Mutating a nanobody against an archaeal winged helix domain

The target is an ArnR1-like winged helix-turn-helix domain-containing protein from a Candidatus Lokiarchaeota archaeon; the sequence used may be just one domain of it.

Target sequence: MEKTAHDPSEKDKETLLSFRYLLGEMGIQMLVAIYRGANTKTAIQLLSGVPMSCVIGRLPVLLNLNLVYQTQEEYHVTEKGIQFLKVTDQD

The binder is a 113-residue nanobody, numbered sequentially rather than by an antibody scheme.

Starting sequence: DVQLQASGGGSVQAGGSLRLSCVASQNIDSFWLLGWYRQVPGSQRERVALILFDDPEYAGSVEGRFTISRDNAKNSIYLQMNNLKPEDSAVYYCRARGFGAYWGQGTQVTVSS

Computed backbone of the complex, before any changes:
């Protein structure tokens, strides 16, 4: 089985990494918190240290970029969100 | 600032093993990515292995031969390299990515055929 089927291309990695400009540092802090299990706005605030007004403002960006999904009012990281966190090694 | 000190490189015959170590000057608990990279003169630095907290990922050329690990109590990142090949010869660098991003100085690995 080819492992390359799970690796994004260099172009796809650059595009994905470019989302850092839309998220900002606070958006990345939130994504890390959600990856670590923070699944409510309050948990995201507490684990990320990001102020609640910024949590509220940045969650739509995470959702619209499909880095996070929401079900039954809980937030979870998508596979794309996991890949985004991995490509931050290149930043 | 976080300082990363890589060590464990050396010369080895093809088929041999080496264990690289990287010690951080402070806690690594909060870095979401830890990794090992390598560079051959005249080429770009290439990713060898990453670990997203406890979830490792490898370059295809090393999968099954190399193992990345972390020991938070020792502030250390390791790369176990087995069944080494001449094409694995490079300077190996550790990297930690959290709120800041940091590189180690590198350690030379030379594999003779």
């Amino acid at each position: 089985m080819e492992k390359t089927a799970h690796d994004p291309s260099e172009k796809d990695k650059e595009t994905l990494l470019s989302f850092r400009y839309l998220l900002g540092e606070m958006g990345i802090q939130m994504l890390v918190a959600i990856y670590r299990g923070a699944n409510t706005k309050t948990a995201i605030q507490l684990l990320s240290g990001v102020p609640m007004s910024c949590v509220i403002g940045r969650l739509p960006v995470l959702l619209n970029l499909n880095l996070v999904y929401q079900t039954q009012e809980e937030y979870h990281v998508t596979e794309k969100g996991i890949q985004f966190l991995k490509v931050t090694d290149q930043d | 600032d976080v300082q990363l000190q890589a060590s464990g490189g050396g010369s080895v015959q093809a088929g041999g093993s080496l264990r690289l170590s990287c010690v951080a000057s402070q806690n690594i608990d909060s870095f979401w990515l830890l990794g090992w990279y390598r560079q051959v003169p005249g080429s770009q630095r290439e990713r060898v292995a990453l670990i997203l907290f406890d979830d490792p990922e490898y370059a295809g050329s090393v999968e099954g031969r190399f193992t990345i690990s972390r020991d938070n109590a020792k502030n250390s990142i390791y790369l176990q390299m087995n069944n080494l090949k001449p094409e694995d010869s490079a300077v190996y660098y550790c990297r930690a990515r959290g709120f800041g991003a940091y590189w180690g100085q590198g350690t030379q690995v030379t594999v003779s055929s």

The target's site is mostly helical, running from Glu25 to Arg36 and from Ile82 to Gln90, with Lys13 and the loop residue Asp91 also taking part. Nothing here is measured: all structures and binding effects are model predictions. Each variant mutates the parent, the best binder so far, and is compared with it.

1. L52D+R95H+R97H. In the starting binder, CDR2 Leu52 rests against target Tyr35, Leu85 and Lys86. In CDR3, Arg95 and Arg97 hydrogen-bond to the target backbone around Asp89, and Arg97 pairs with target Asp91. The predicted effect is strongly negative, and no reliable pose emerges. Aspartate probably suits the largely nonpolar patch poorly, and the shorter, mostly neutral histidines may also contribute.

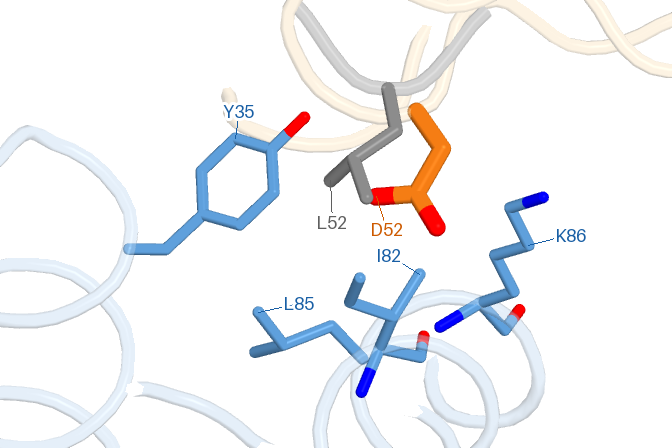
L52D, overlaid on the parent's pose, near target Tyr35, Leu85 and Lys86, with the old side chain gray, the new one orange and target residues blue. Throughout, dashed lines are the polar contacts of just the one model drawn; the text goes by what most predictions agree on, which may be fewer bonds.

2. L50P+F53R+R97K. The binder's CDR2 Leu50 touches target Asp89, its Phe53 lies against target Val32, Tyr35 and Arg36, and its Arg97 reaches target Thr88 and Asp91. The calculation heavily disfavors this variant and cannot place it with confidence. Proline may distort the binder's backbone, while the new arginine could be repelled by target Arg36.

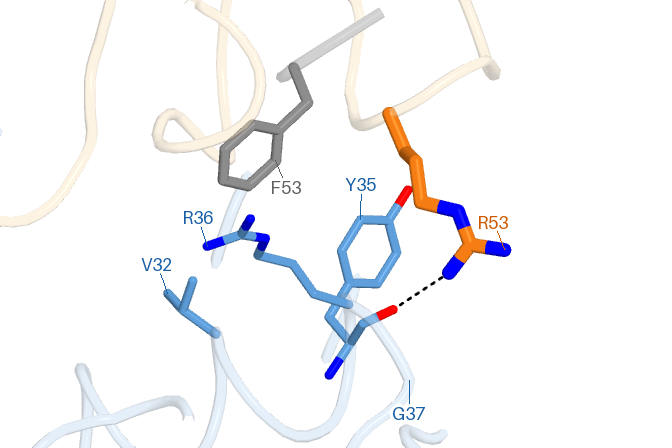
F53R beside target Val32, Tyr35 and Arg36.

3. L50H+D55E. Binder Leu50 contacts target Asp89, and binder Asp55 in CDR2 only grazes target Tyr35 and Lys86. These mutations are expected to hurt greatly, leaving the pose uncertain. Since glutamate preserves the charge, the polar ring at position 50 is the likelier cause, though it is not tested alone.

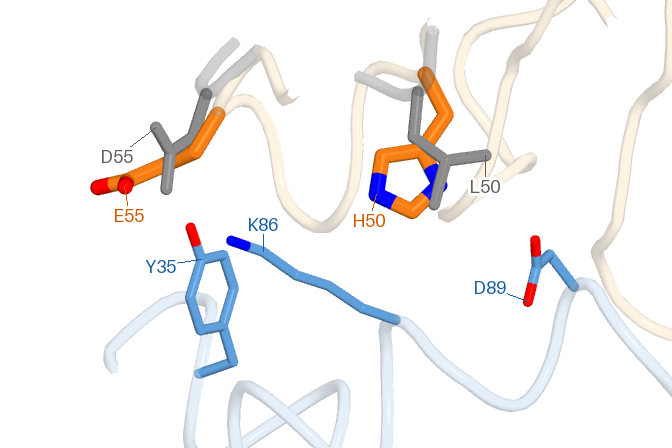
L50H+D55E, overlaid on the parent's pose, near target Tyr35, Lys86 and Asp89.

4. R95N+R97Y. Between them, these binder arginines hydrogen-bond to the backbone of target Thr88, Asp89 and Asp91 and form a salt bridge with Asp91. The variant is far less likely to bind, by the model, which finds no dependable pose. Removing both positive charges plausibly leaves the target's acidic end without a partner.

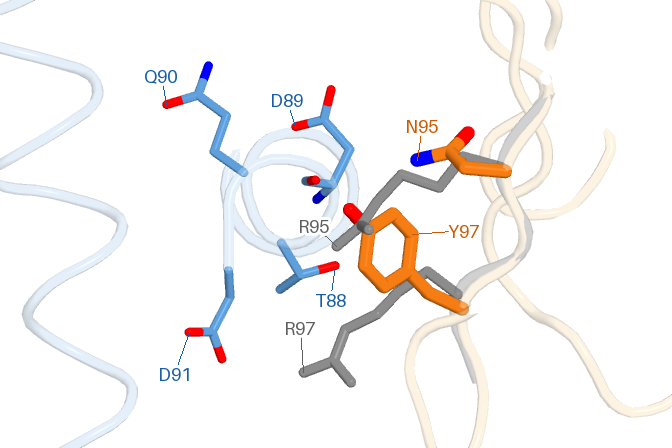
R95N+R97Y, overlaid on the parent's pose, near target Thr88, Asp89 and Asp91.

5. L50H+F99S. Binder Leu50 lies against target Asp89, and Phe99 in CDR3 covers target Gln29. By the score, the variant is far inferior, and its placement is unresolved. Histidine at position 50 is again suspect, but serine also gives up a broad packing surface.

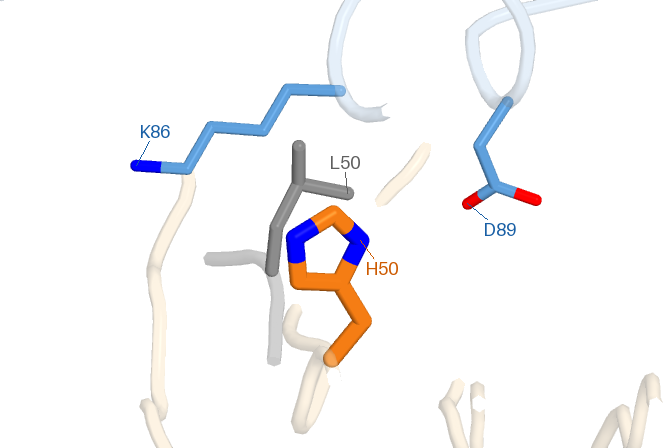
L50H near target Lys86 and Asp89.

6. L50I+L52V. Binder Leu50 meets target Asp89, while binder Leu52 spans target Tyr35, Leu85 and Lys86. The predicted effect is negative. The pose shifts: Val52 keeps only target Lys86, Ile50 hardly reaches the target, and binder Trp32 loses its hydrogen bond to target Thr88. Valine may be too short to fill leucine's place.

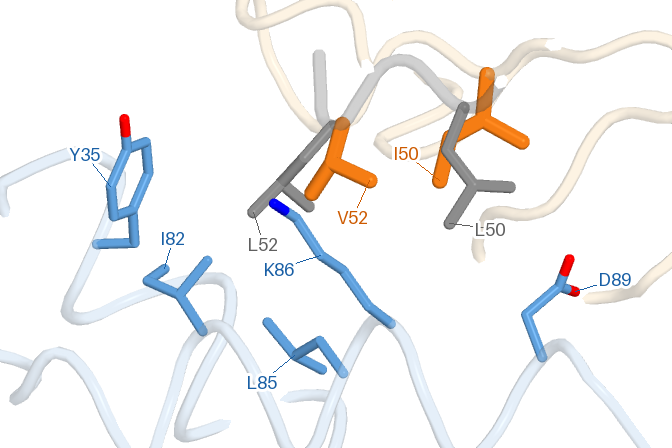
L50I+L52V near target Tyr35, Leu85, Lys86 and Asp89.

7. W32Y+A101V. The binder's CDR1 Trp32 contacts target Ile28 and Val32 and hydrogen-bonds to target Thr88; its CDR3 Ala101 brushes target Asp91. The calculation favors this variant, which becomes the parent. Tyr32 keeps those interactions and adds target Leu85, whereas Val101 makes no lasting contact. Binder Arg97 gains a salt bridge to target Glu25, and the backbone of binder Gly98 bonds to target Gln29. Tyrosine may fit more snugly, although valine could act indirectly.

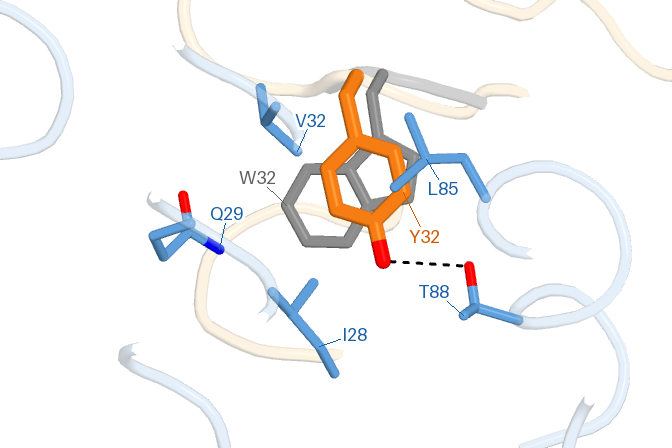
W32Y among target Ile28, Val32, Leu85 and Thr88.

8. Y32F+L52T+D55I. Binder Tyr32 hydrogen-bonds to target Thr88, binder Leu52 sits on target Tyr35, Leu85 and Lys86, and binder Asp55 now pairs with that lysine. The variant is much less likely to bind, by the model, and has no trustworthy pose. Losing a hydroxyl, nonpolar bulk and a charge at once offers several possible explanations.

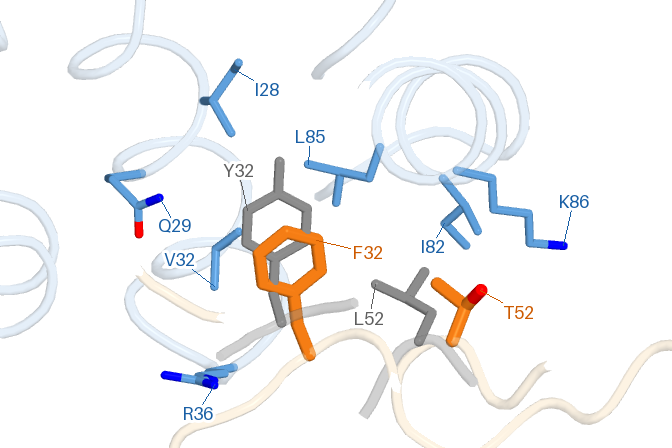
Y32F+L52T near target Ile28, Val32, Leu85 and Lys86.

9. Y32F+F99Y. Binder Tyr32 nestles among target Ile28, Val32 and Leu85 while bonding to Thr88; binder Phe99 covers target Glu25 and Gln29. The combination is expected to hurt substantially. Both rings keep their packing partners, but the Thr88 bond disappears, as does the bond from binder Arg95 to the backbone of target Asp91. The placement of each hydroxyl may therefore matter.

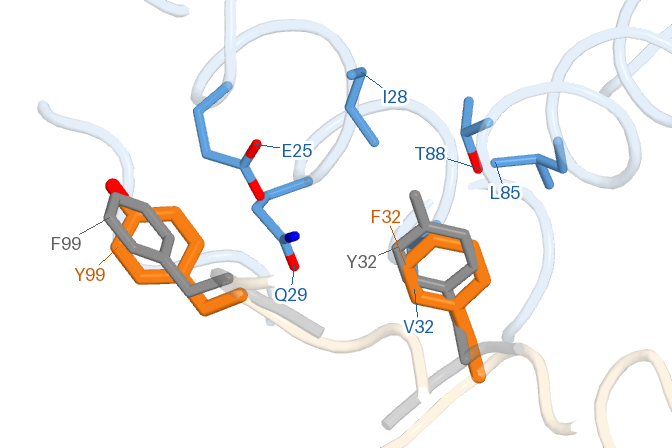
Y32F+F99Y near target Glu25, Ile28, Gln29 and Thr88.

10. L34M+R95V. The binder's CDR1 Leu34 has no consistent target contact, while its Arg95 bonds to the backbone of target Asp89 and Asp91. The predicted effect is positive, and both mutations enter the parent. Met34 also stays clear of the target, and Val95 only skims target Asp89. Framework Arg47 gains a bond to the backbone of target Lys86, but other contacts are lost, so the interface does not readily explain the gain. Arg95 appears dispensable here.

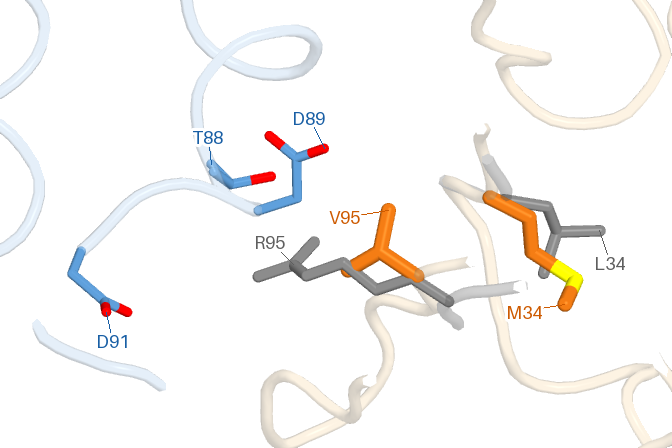
L34M+R95V, with target Thr88, Asp89 and Asp91.

11. F53Q+R97F+V101P. Binder Phe53 lies on target Val32, Tyr35 and Arg36; binder Arg97 pairs with target Glu25 and contacts Thr88 and Asp89; binder Val101 now touches target Asp89. The variant is greatly inferior by the score, with no well-defined pose. It sacrifices an aromatic contact and a salt bridge, and proline may also bend CDR3.

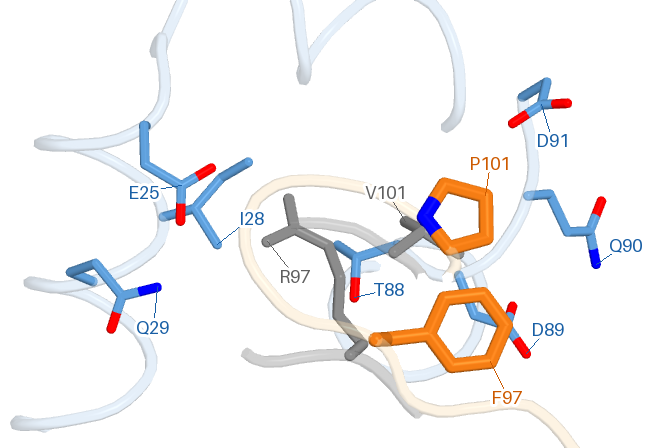
R97F+V101P, overlaid on the parent's pose, near target Glu25, Thr88 and Asp89.

12. L50I+E57T+V95R. Binder Leu50 touches target Lys86, CDR2 Glu57 forms a salt bridge with that lysine, and binder Val95 just reaches target Asp89. This variant is superior by the score and replaces the parent. Ile50 contacts both Lys86 and Asp89 of the target, Thr57 hydrogen-bonds to Lys86, and binder Asp55 regains its salt bridge there. The restored Arg95 bonds to the backbone of target Thr88 and Asp89 and pairs with Asp91. Any of these may help, and the tolerance of Ile50 points toward L52V as the problem in variant 6.

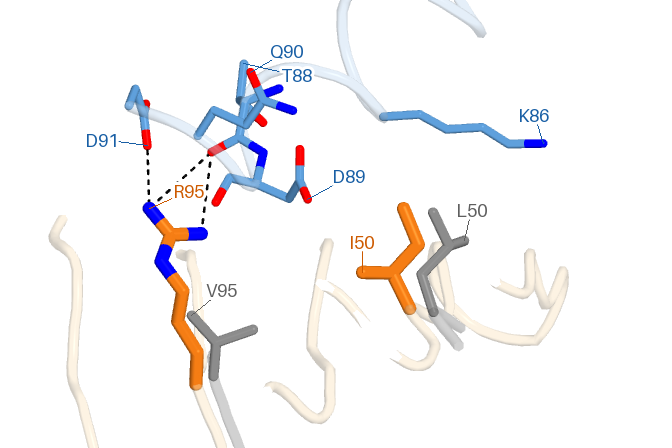
L50I+V95R near target Lys86, Thr88, Asp89 and Asp91.

13. I50W+L52A. Binder Ile50 contacts target Lys86 and Asp89, and binder Leu52 reaches target Tyr35, Leu85 and Lys86. The calculation strongly disfavors the pair. The binder moves, Trp50 finds no stable contact, Ala52 retains only target Lys86, and binder Tyr32 loses target Ile28 and Thr88. A bulky ring apparently cannot make up for a hollow beside it.

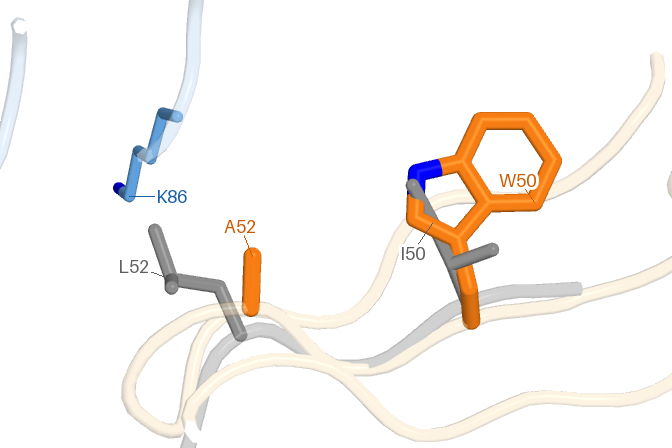
I50W+L52A near target Lys86, with the parent overlaid on the variant's pose.

14. I50F+F53Y+R97Y. Binder Ile50 sits against target Lys86 and Asp89, binder Phe53 against target Val32, Tyr35 and Arg36, and binder Arg97 pairs with target Glu25 and Asp91. The predicted effect is large and negative. Tyr53 preserves its contacts, but Phe50 merely grazes target Thr88, and Tyr97 lies against that residue without either salt bridge. Positions 50 and 97 thus seem the likelier causes.

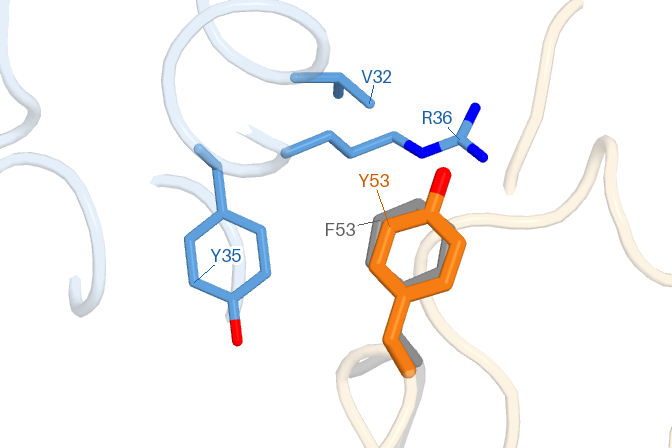
F53Y beside target Val32, Tyr35 and Arg36.

15. Y32F+M34L. Binder Tyr32 contacts target Ile28, Val32 and Leu85 and bonds to Thr88, whereas binder Met34 has no regular target partner. The variant is less likely to bind, by the model. Phe32 keeps the nonpolar contacts but cannot make the hydrogen bond, and Leu34 stays off the interface. The missing hydroxyl is a plausible cause, though an indirect role for methionine would fit both this result and variant 10.

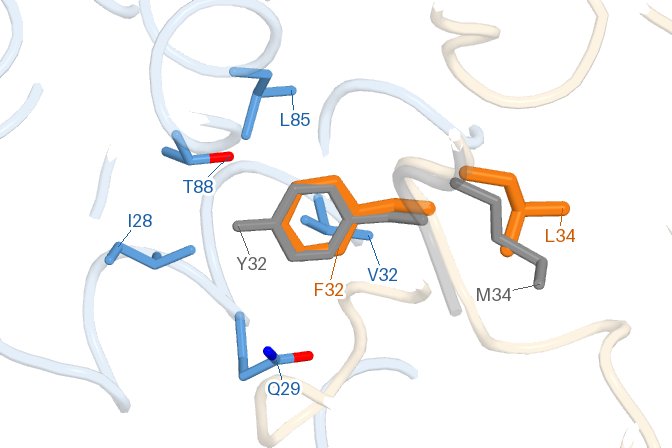
Y32F+M34L, with target Ile28, Val32, Leu85 and Thr88.

16. L33M+F99Y. The binder's CDR1 Leu33 rests on target Lys86 and Asp89, and its Phe99 on target Glu25 and Gln29. These mutations are expected to hurt considerably. Met33 keeps both partners, while Tyr99 leaves target Glu25 and bonds to the backbone of target Ser48. Binder Ile50 also loses target Asp89. Together with variant 9, this suggests that a hydroxyl is unwelcome at position 99.

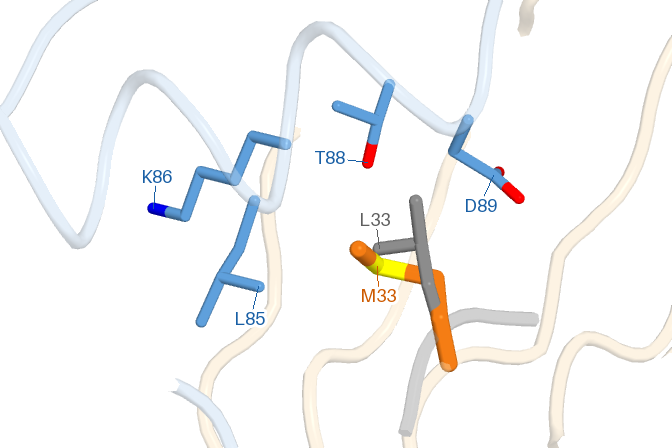
L33M near target Leu85, Lys86 and Asp89.

17. Y32W+F99S. Binder Tyr32 packs among target Ile28, Val32 and Leu85 and bonds to Thr88, and binder Phe99 covers target Glu25 and Gln29. By the score, the variant is far inferior. Trp32 keeps the packing but, unlike in the starting design, makes no bond to target Thr88. Ser99 scarcely reaches either former partner, probably because it is too small.

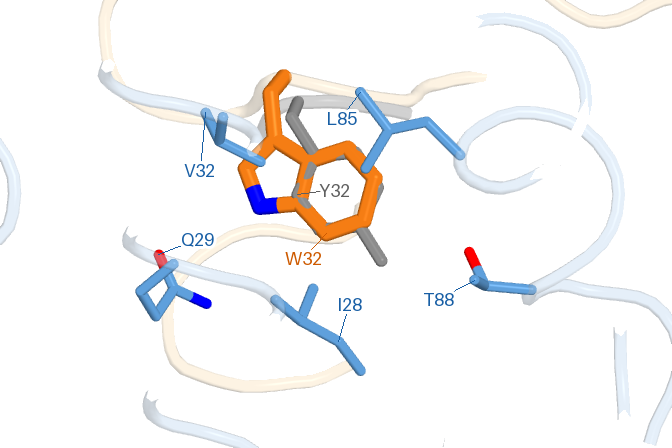
Y32W among target Ile28, Val32, Leu85 and Thr88.

The best design overall is variant 12, which carries W32Y+L34M+L50I+E57T+A101V relative to the start. It is far superior to the starting design by the score, and its interface is predicted with confidence.

Final sequence: DVQLQASGGGSVQAGGSLRLSCVASQNIDSFYLMGWYRQVPGSQRERVAIILFDDPTYAGSVEGRFTISRDNAKNSIYLQMNNLKPEDSAVYYCRARGFGVYWGQGTQVTVSS

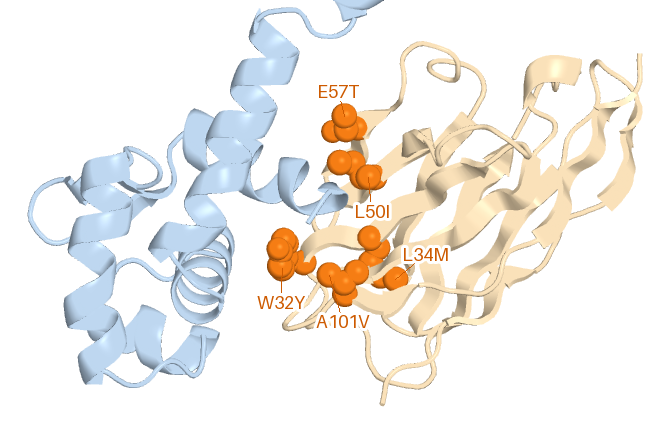
The final complex, with the target pale blue, the binder pale orange and side chains that differ from the start as orange spheres.

The predictions favor a binder that covers the target's nonpolar patch and complements the charges around it, although no mutation was tested alone. At binder position 32, they favor tyrosine, whose ring meets target Ile28, Val32 and Leu85 while it hydrogen-bonds to Thr88. Binder Leu52 and Phe53 extend the packing to target Tyr35 and Arg36, and binder Phe99 covers target Glu25 and Gln29. Medium-sized aliphatic residues, Leu33 and Ile50, suit the surface of target Lys86 and Asp89.

Among polar contacts, the model prefers binder Arg97 between target Glu25 and Asp91, with binder Asp55 and Thr57 at target Lys86 and framework Tyr37 bonded to target Asp89. Binder Arg95 engages the same acidic end, though valine is tolerated there. The changes to avoid, by these predictions, are shrinking Leu52, putting a ring or proline at position 50, removing the hydroxyl from Tyr32, replacing Arg97, and exchanging Phe99 for serine or tyrosine.